# Nanobody mutations against a DUF2695 domain-containing protein

Target, a DUF2695 domain-containing protein from Arthrobacter: MDDQQVPDIEGQLRLLSDQLTLPKPGECLLCYTYRMLEFGCNGLIWARHYRDLMAPRATGLEARLAAKGGYCDCEIFANGYEPNADLWDPGGYCAEHQPDPLPPCQQVRRGSTQPCRLWRPRWRPPGGRVYRWW

Starting nanobody (both chains are numbered sequentially): EVQLQASGGGFVQPGGSLRLSCAASGATFGSLEMGWFRQAPGKEREFVSAIFRHSDDGHYYADSVKGRFTISRDNSKNTVYLQMNSLRAEDTATYYCAWVALERPGEIKIYWGQGTQVTVSS

A model of the two together, with the target as the first chain:
């Protein structure tokens, strides 16, 4: 079987997996991180991966995300940012319902860690953390 | 941890068809991809087909099976399928499914299912 010509199965899978986890050209931090959440949330591994590849000078990223309540990749969205409802709706609470897919990222400048317009900050009281009345 | 249950193997004549299934349980994270590999007696395990979990444009096939095998998935059942048509004697092998997970960027872990035997004989 001479189909893939890769030296070993694990090497072949690693190459394909690396391609799947690259930020797209012009993709913003939040669109990238949102796409990666399906692969897990363990600290800021995806946000840092984006920074290391796309915005290496953004050395204060972790502190800026933490100031919005984002201590891991999923908390960026739970506490810091929400979808801009004028542009898309990722769906409700029904786990069986297919949510609206993430639209194409509206892109950001090279080196930026700012979200594109698909995202907006959640409102927070002064002093940092988002909290809920209920 | 991920556990994979492969099924659907069996005996078939050349030109026949089989559909393999691989159901994953115990996963707390999504896969980068799921795939099928096979191993004939006395040979090394080889790639057959793979599908990226979130995109239908990520279907991959070994040259030896292109046009005959089709990979698909059902995300609601956490299951990947391999439809094998126009089977040939050289397709005889134990078929294994794989679930590829990322532990972190650049670090993959591959979970292997138990094999299911496919035998194509005239």
């Amino acid at each position: 079987m001479d189909d893939q010509q890769v030296p070993d199965i694990e090497g072949q899978l690693r190459l394909l997996s690396d391609q799947l986890t690259l930020p797209k050209p012009g993709e913003c931090l939040l669109c990238y991180t949102y796409r990666m959440l399906e692969f897990g949330c363990n600290g800021l591994i995806w946000a840092r991966h984006y920074r290391d590849l796309m915005a290496p000078r953004a050395t204060g990223l972790e502190a800026r995300l933490a100031a919005k309540g984002g201590y891991c990749d999923c908390e960026i969205f739970a506490n810091g940012y929400e979808p801009n409802a004028d542009l898309w709706d990722p769906g409700g609470y029904c786990a069986e319902h297919q949510p609206d897919p993430l639209p194409p990222c509206q892109q950001v400048r090279r080196g930026s860690t700012q979200p594109c317009r698909l995202w907006r900050p959640r409102w927070r009281p002064p002093g940092g953390r988002v909290y809920r009345w209920w | 941890e991920v556990q994979l249950q492969a099924s659907g193997g069996g005996f078939v004549q050349p030109g026949g068809s089989l559909r393999l299934s691989c159901a994953a349980s115990g996963a707390t994270f999504g896969s980068l991809e799921m795939g099928w590999f096979r191993q004939a007696p006395g040979k090394e395990r080889e790639f057959v087909s793979a599908i990226f979990r979130h995109s239908d444009d990520g279907h991959y096939y070994a040259d030896s099976v292109k046009g005959r095998f089709t990979i698909s998935r059902d995300n609601s059942k956490n299951t990947v399928y391999l439809q094998m048509n126009s089977l040939r004697a050289e397709d005889t092998a134990t078929y294994y499914c794989a679930w590829v997970a990322l532990e972190r960027p650049g670090e993959i872990k591959i979970y292997w299912g138990q094999g299911t035997q496919v035998t194509v004989s005239s």

Every complex described here is a model, and every binding outcome is a prediction drawn from those models rather than a measurement.

## Trial 1: E33L/H54K/L102F

E33L/H54K/L102F outperforms the starting design in silico and becomes the parent. The start has no reliable placement on the target, whereas this variant does. In CDR3, F102 rests against target S17, T21 and F39. In CDR2, K54 forms a salt bridge with target E38, while L33 in CDR1 grazes target L13. Added aromatic surface and a complementary charge may both help, though their effects cannot be separated.

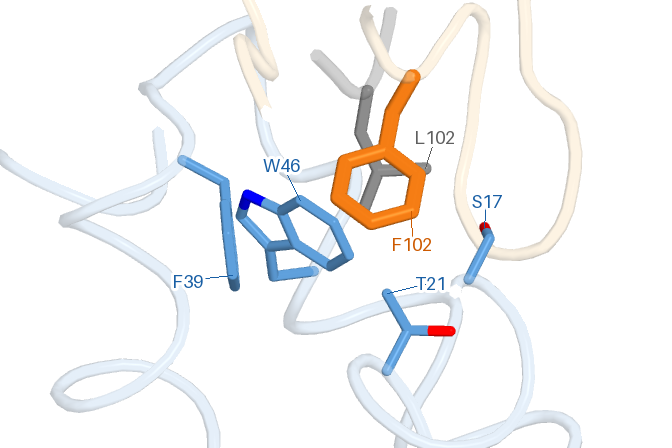
L102F beside target S17, T21, F39 and W46, with the old side chain gray, the new one orange and target residues blue. In every panel, a dashed line is a polar contact in that particular model; the text goes by what most predictions agree on, which may be fewer bonds.

## Trial 2: F102L/P105I/I110V

Predicted binding is reduced with F102L/P105I/I110V, so the parent stays. In the parent's CDR3, P105 lies against target I45, W46 and H49, F102 reaches target F39, and I110 brushes target L13. The variant has no dependable pose. Shrinking two hydrophobic side chains while altering the loop's backbone preferences may leave too little to hold it in place.

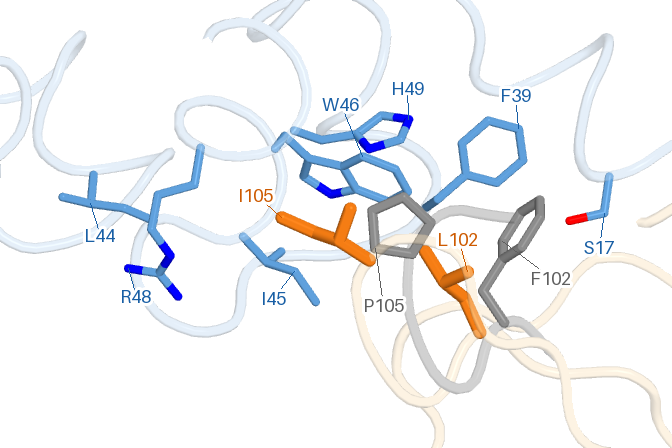
P105I and F102L near target F39, I45, W46 and H49, with the variant laid onto the parent's pose.

## Trial 3: F52I

F52I gives a better predicted binder and is carried forward. In CDR2, F52 contacts target L16, and I52 reaches both L16 and L20. Some packing disappears elsewhere, between binder K54 and target E38 and between binder F102 and target S17. The gain belongs to this one mutation, and suggests that a compact, branched side chain fits these helical leucines better than a flat ring.

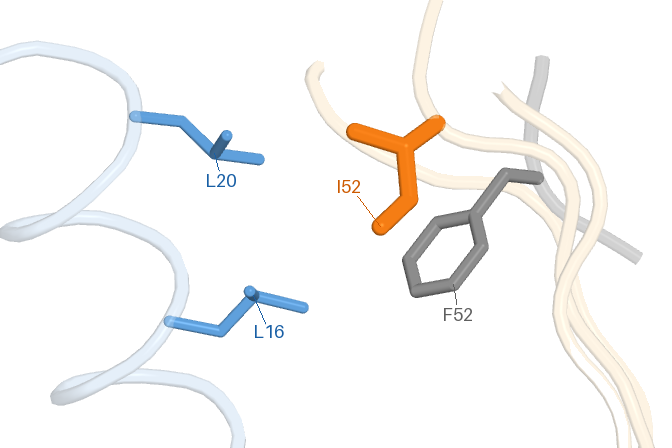
F52I next to target L16 and L20.

## Trial 4: F102M/G106W

The CDR3 pair F102M/G106W underperforms in silico and is dropped. M102 keeps the phenylalanine's contacts with target T21, F39 and W46. G106 skims target H49, but W106 finds no lasting partner. Binder K54 and W112 even gain hydrogen bonds, to target E38 and E10 respectively, so the contacts do not explain the decline. Losing the ring at 102 or glycine's flexibility at 106 could be responsible.

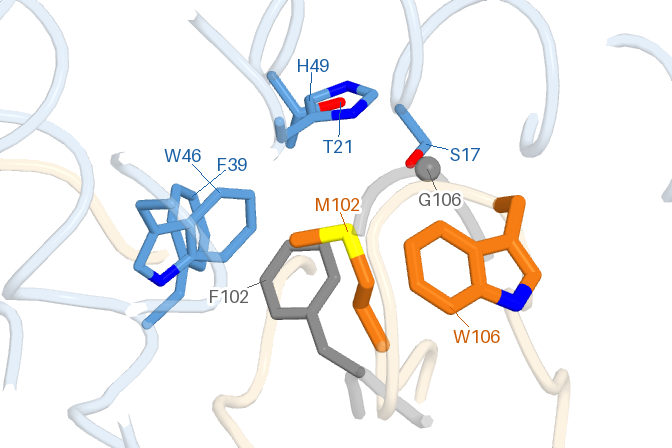
F102M and G106W with target T21, F39, W46 and H49.

## Trial 5: S31N/L32Y/R53T

S31N/L32Y/R53T yields a poorer predicted binder, and the parent is kept. In the parent's CDR1, S31 makes a backbone-to-backbone hydrogen bond with target F39, and L32 nestles against target S17 and F39. R53 in CDR2 only grazes the target. The variant cannot be placed reliably. Tyrosine may be too bulky for the leucine's site, but any of the mutations could contribute.

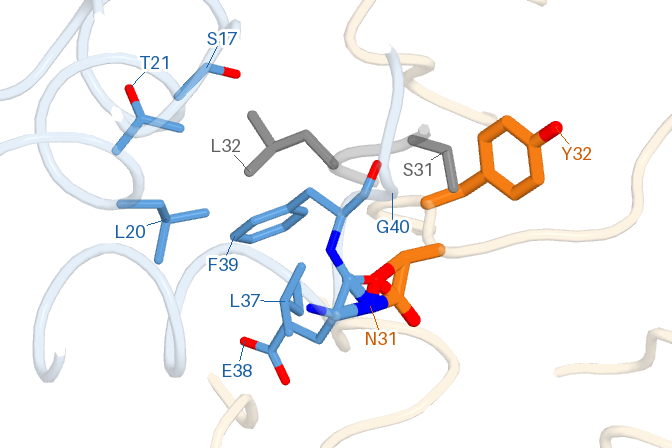
L32Y and S31N near target S17, T21, E38 and F39.

## Trial 6: R53E/F102E

With R53E/F102E, predicted binding is reduced and neither mutation is retained. E102 makes a salt bridge with target R14 and still meets T21, but gives up the phenylalanine's contacts with target F39 and W46. E53 brings a negative charge close to target E38. Binder L32, L33 and Y60 gain packing, yet the lost aromatic contacts and possible charge repulsion seem to outweigh the additions.

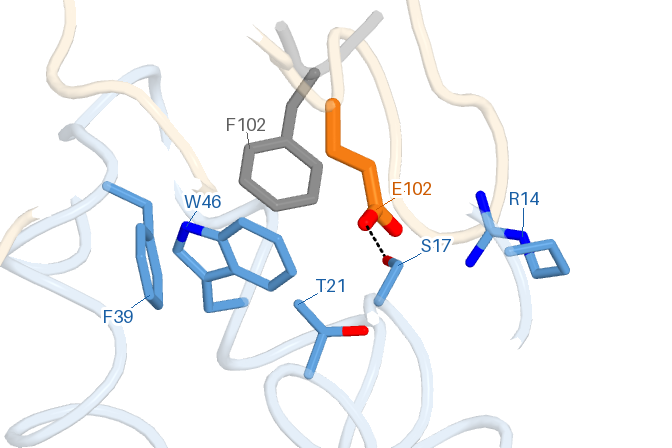
F102E among target R14, T21, F39 and W46.

## Trial 7: P105S/I108Y

P105S/I108Y improves predicted binding and becomes the parent. In CDR3, I108 contacts target L13 and R14, with a backbone hydrogen bond to R14. Y108 instead lies along target R14, S17 and D18, hydrogen bonding to the S17 and D18 backbone and to the D18 and T21 side chains. A ring tipped with a hydroxyl suits this polar helix surface and probably drives the gain, although it is not tested alone.

S105 gives up the proline's contacts with target I45 and H49, and the pose shifts. Binder L32, L33 and I52 gain packing against target T21, L16 and F39 respectively, while binder F102 leaves F39 and binder R45 leaves target I9.

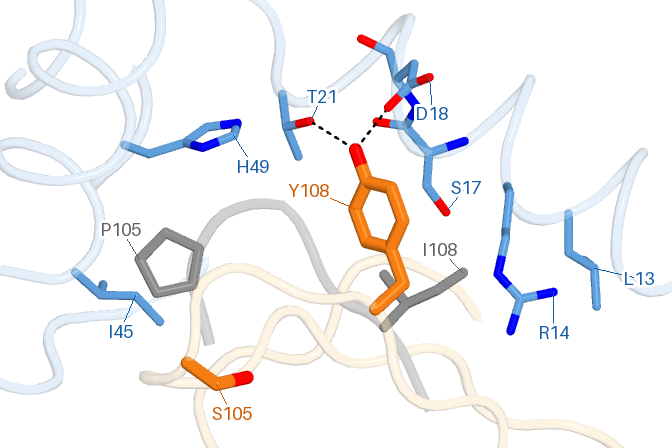
I108Y and P105S with target R14, S17, D18, T21, I45 and H49.

## Trial 8: S31N/F102L

S31N/F102L underperforms the parent in silico and is set aside. Binder residue 31 brushes target F39 either way. In the shifted pose, F102 sits against target I45, W46 and H49, and L102 reaches the same residues. The contacts leave the result unexplained, though leucine may cover these neighbors less fully than a ring does.

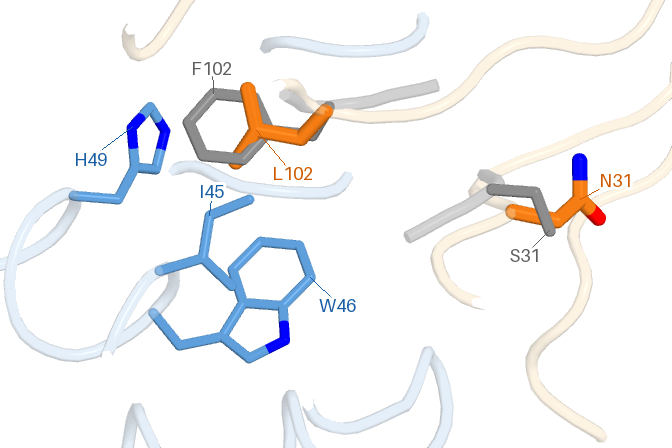
F102L and S31N, shown with target I45, W46 and H49.

## Trial 9: S31N/K54S/Y108R

Predicted binding is sharply reduced by S31N/K54S/Y108R, leaving the parent in place. R108 forms a salt bridge with target D18 and hydrogen bonds with S17 and T21, but lacks the tyrosine's packing against target R14 and its bonds to the helix backbone. S54 loses the lysine's contact with target F39, binder I110 loses target R14, and N31 changes little. The salt bridge appears insufficient to offset these losses.

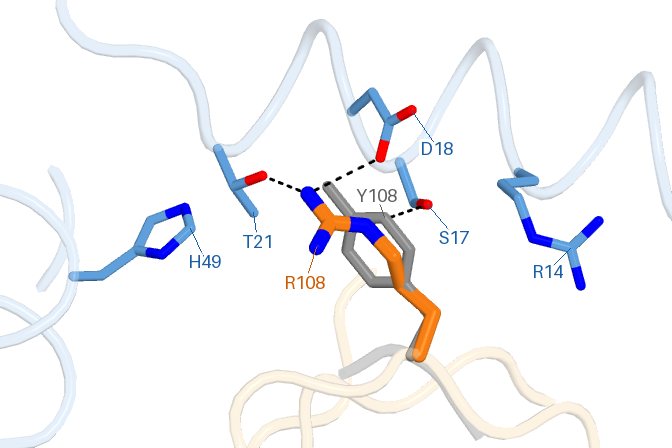
Y108R against target R14, S17, D18 and T21.

## Trial 10: L32P/L33F/K54N

L32P/L33F/K54N is a far poorer predicted binder and is discarded. P32 keeps the leucine's target partners, and F33 adds target L13 to L16. However, N54 loses the lysine's hold on target E38 and F39, even as binder R53 picks up a salt bridge with E38. Further away, binder V100 loses target L13, and Y108 loses its R14 packing and a hydrogen bond to D18. A rigid proline or a larger ring in CDR1 may be disturbing the neighboring CDR3.

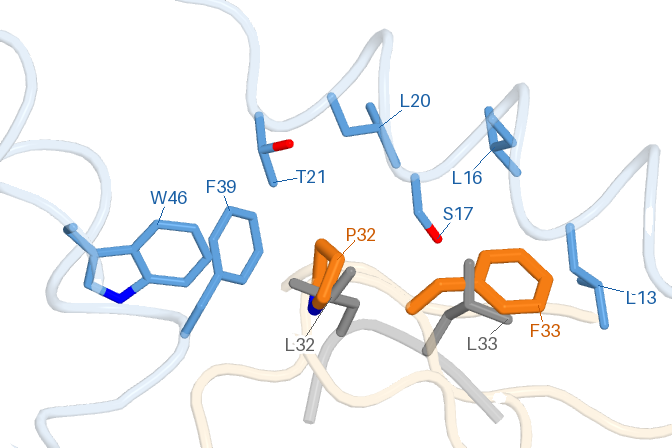
L32P and L33F facing target L13, L16, S17, T21 and F39.

## Trial 11: G30N/S31V/R104S

G30N/S31V/R104S outperforms the parent in silico and replaces it. In CDR1, G30 only skims target F39, whereas N30 makes a backbone-to-backbone hydrogen bond with it and leans on target I45. V31 remains peripheral. In CDR3, S104 gives up the arginine's contact with target N42 and its backbone hydrogen bond to target R48, and binder F29 also leaves N42. Firmer anchoring through N30 is a plausible cause, as is removing a positive charge near R48.

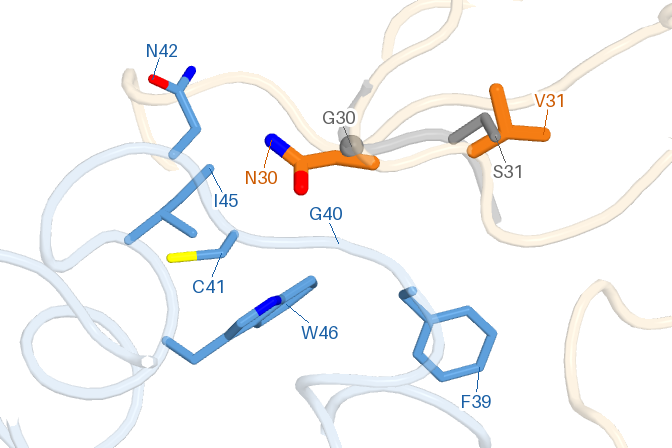
G30N and S31V beside target F39, G40, N42 and I45.

## Trial 12: V31S/F102L

For V31S/F102L, predicted binding is reduced, and the parent stands. Both mutated positions keep their target partners, and binder F29 regains target N42, so the contacts offer no explanation. F102L again accompanies a decline, this time with a different companion mutation, which strengthens the case for phenylalanine without proving it.

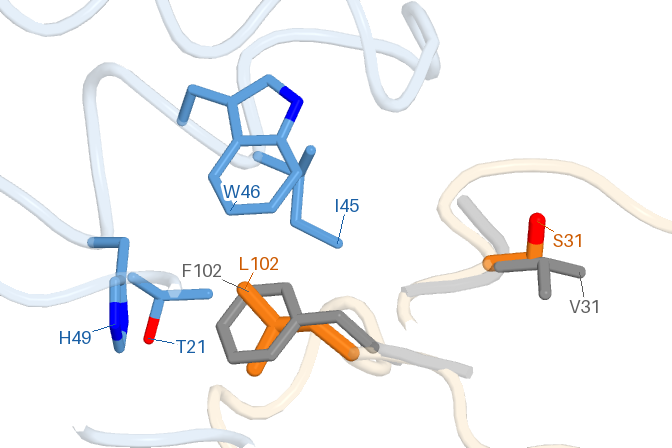
F102L and V31S, shown with target T21, I45, W46 and H49.

## Trial 13: R53A/G58T

The CDR2 pair R53A/G58T makes a better predicted binder and is adopted. R53 lies against target F39, while A53 only brushes E38 and F39. Residue 58 has no persistent target contact before or after. Elsewhere, binder N30 gains a hydrogen bond to the backbone of target F39. Trimming the arginine may let CDR1 settle, or threonine may steady CDR2, so the benefit is probably indirect.

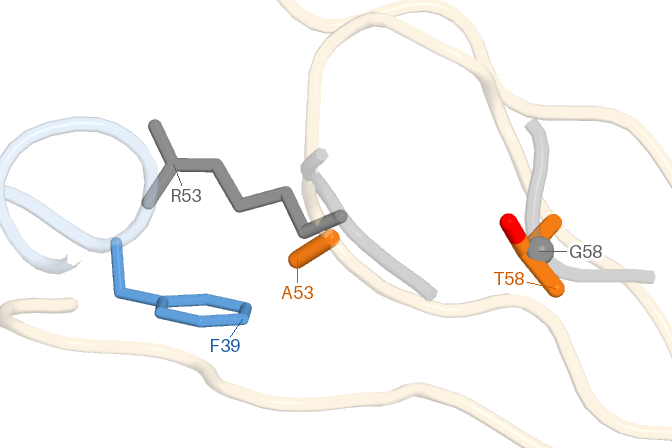
R53A and G58T, shown with target F39.

## Trial 14: I52V

Predicted binding is essentially unchanged by I52V, and the parent keeps I52. Valine meets target L20 and F39 just as isoleucine does, although binder L32 loses contact with target S17. Together with F52I, this suggests that the site suits a branched aliphatic side chain and tolerates a slightly shorter one.

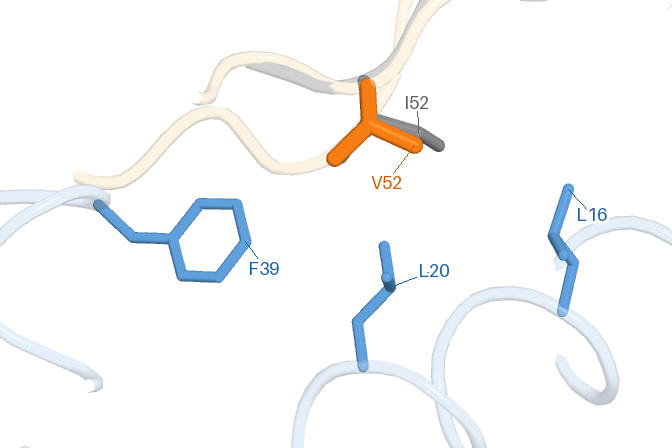
I52V near target L16, L20 and F39.

## Trial 15: F29Q/F102T/Y108R

F29Q/F102T/Y108R underperforms by a wide margin in silico and is not kept. In CDR1, Q29 loses the phenylalanine's contact with target N42. T102 retains target I45 but no longer reaches W46 or H49. R108 again pairs with target D18, yet loses R14 and T21. Binder N30 also leaves target W46. Removing three aromatic rings likely costs more than the salt bridge and a new backbone bond from binder S104 to target R48 can repay.

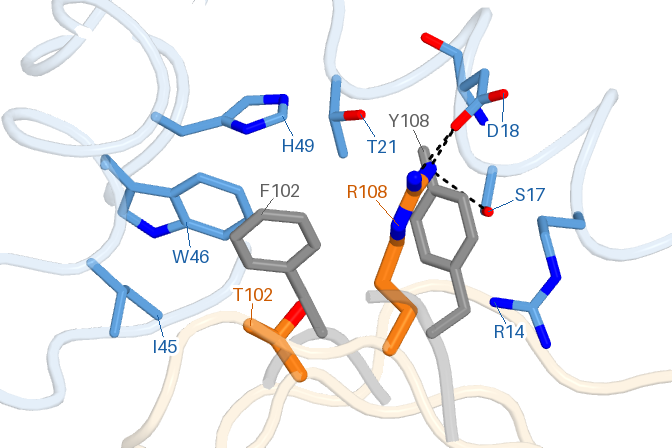
Y108R and F102T with target R14, D18, T21, I45, W46 and H49.

## Trial 16: A53M/Y108N

A53M/Y108N greatly reduces predicted binding, so the parent remains. M53, like alanine, scarcely meets target E38 and F39. N108 hydrogen bonds with target R14, S17 and D18, but its packing shrinks to S17 and the bond to T21 disappears. Binder N30 also loses a hydrogen bond to target F39, and L32 loses target W46. Polar contacts alone seem unable to replace the tyrosine, though added bulk at 53 may share the blame.

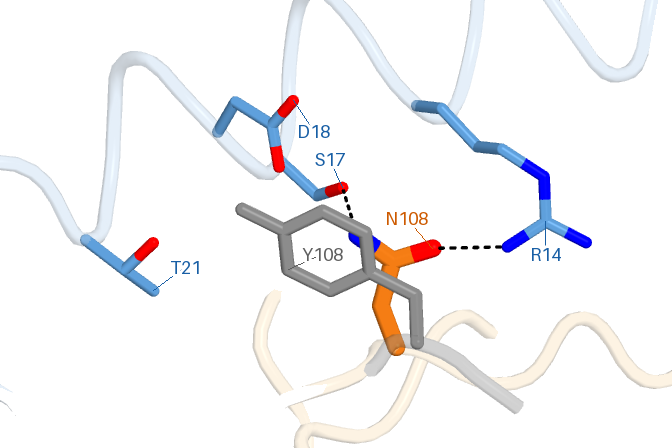
Y108N alongside target R14, S17, D18 and T21.

## Trial 17: F102L/I110F

F102L/I110F gives a poorer predicted binder and is not adopted. L102 keeps the same target neighbors, and F110 adds target R14 to the isoleucine's contacts with E10 and L13. Meanwhile, binder N30 loses a hydrogen bond to target F39, and L32 loses target S17. The extra contact at 110 may be outweighed by a looser CDR1 or the missing ring at 102.

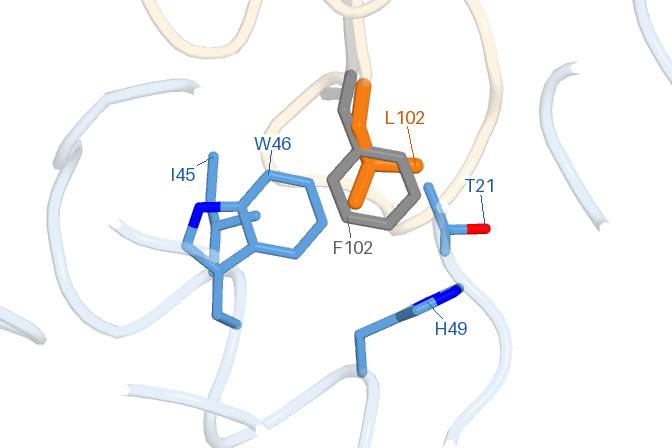
F102L by target T21, I45, W46 and H49.

## What the predictions favor for this target

The best design comes from trial 13 and carries G30N/S31V/E33L/F52I/R53A/H54K/G58T/L102F/R104S/P105S/I108Y. It is a far better predicted binder than the start, with a confidently modeled interface.

Final nanobody: EVQLQASGGGFVQPGGSLRLSCAASGATFNVLLMGWFRQAPGKEREFVSAIIAKSDDTHYYADSVKGRFTISRDNSKNTVYLQMNSLRAEDTATYYCAWVAFESSGEYKIYWGQGTQVTVSS

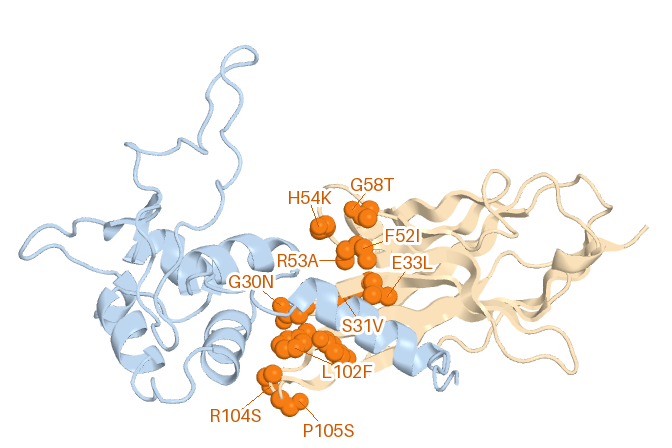
The whole final complex, with the target pale blue, the binder pale orange and side chains that differ from the start as orange spheres.

The predictions favor aromatic side chains at two CDR3 positions. Binder F102 covers target I45, W46 and H49, and Y108 combines packing with hydrogen bonds along target R14, S17, D18 and T21. Every variant replacing either residue underperforms in silico, although each also carries other mutations.

The target's hydrophobic surface favors aliphatic partners: isoleucine or valine at binder 52 against L20 and F39, leucine at 32 against T21, F39 and W46, and leucine at 33 against L16. Binder V100 and I110, with framework F37 and W112, cover the stretch around target I9, E10 and L13.

Around target E38 to N42, the models favor asparagine at binder 30 for hydrogen bonds to the F39 and G40 backbone, with a small residue at 53. Binder K54 rests against target F39, S55 hydrogen bonds with E38, and F29 meets N42.

The predictions argue against trading the rings at 102 and 108 for salt bridges or smaller side chains, and against returning a ring to 52. More tentatively, they disfavor tyrosine or proline at 32, short polar residues at 54, and a negative charge at 53 beside target E38.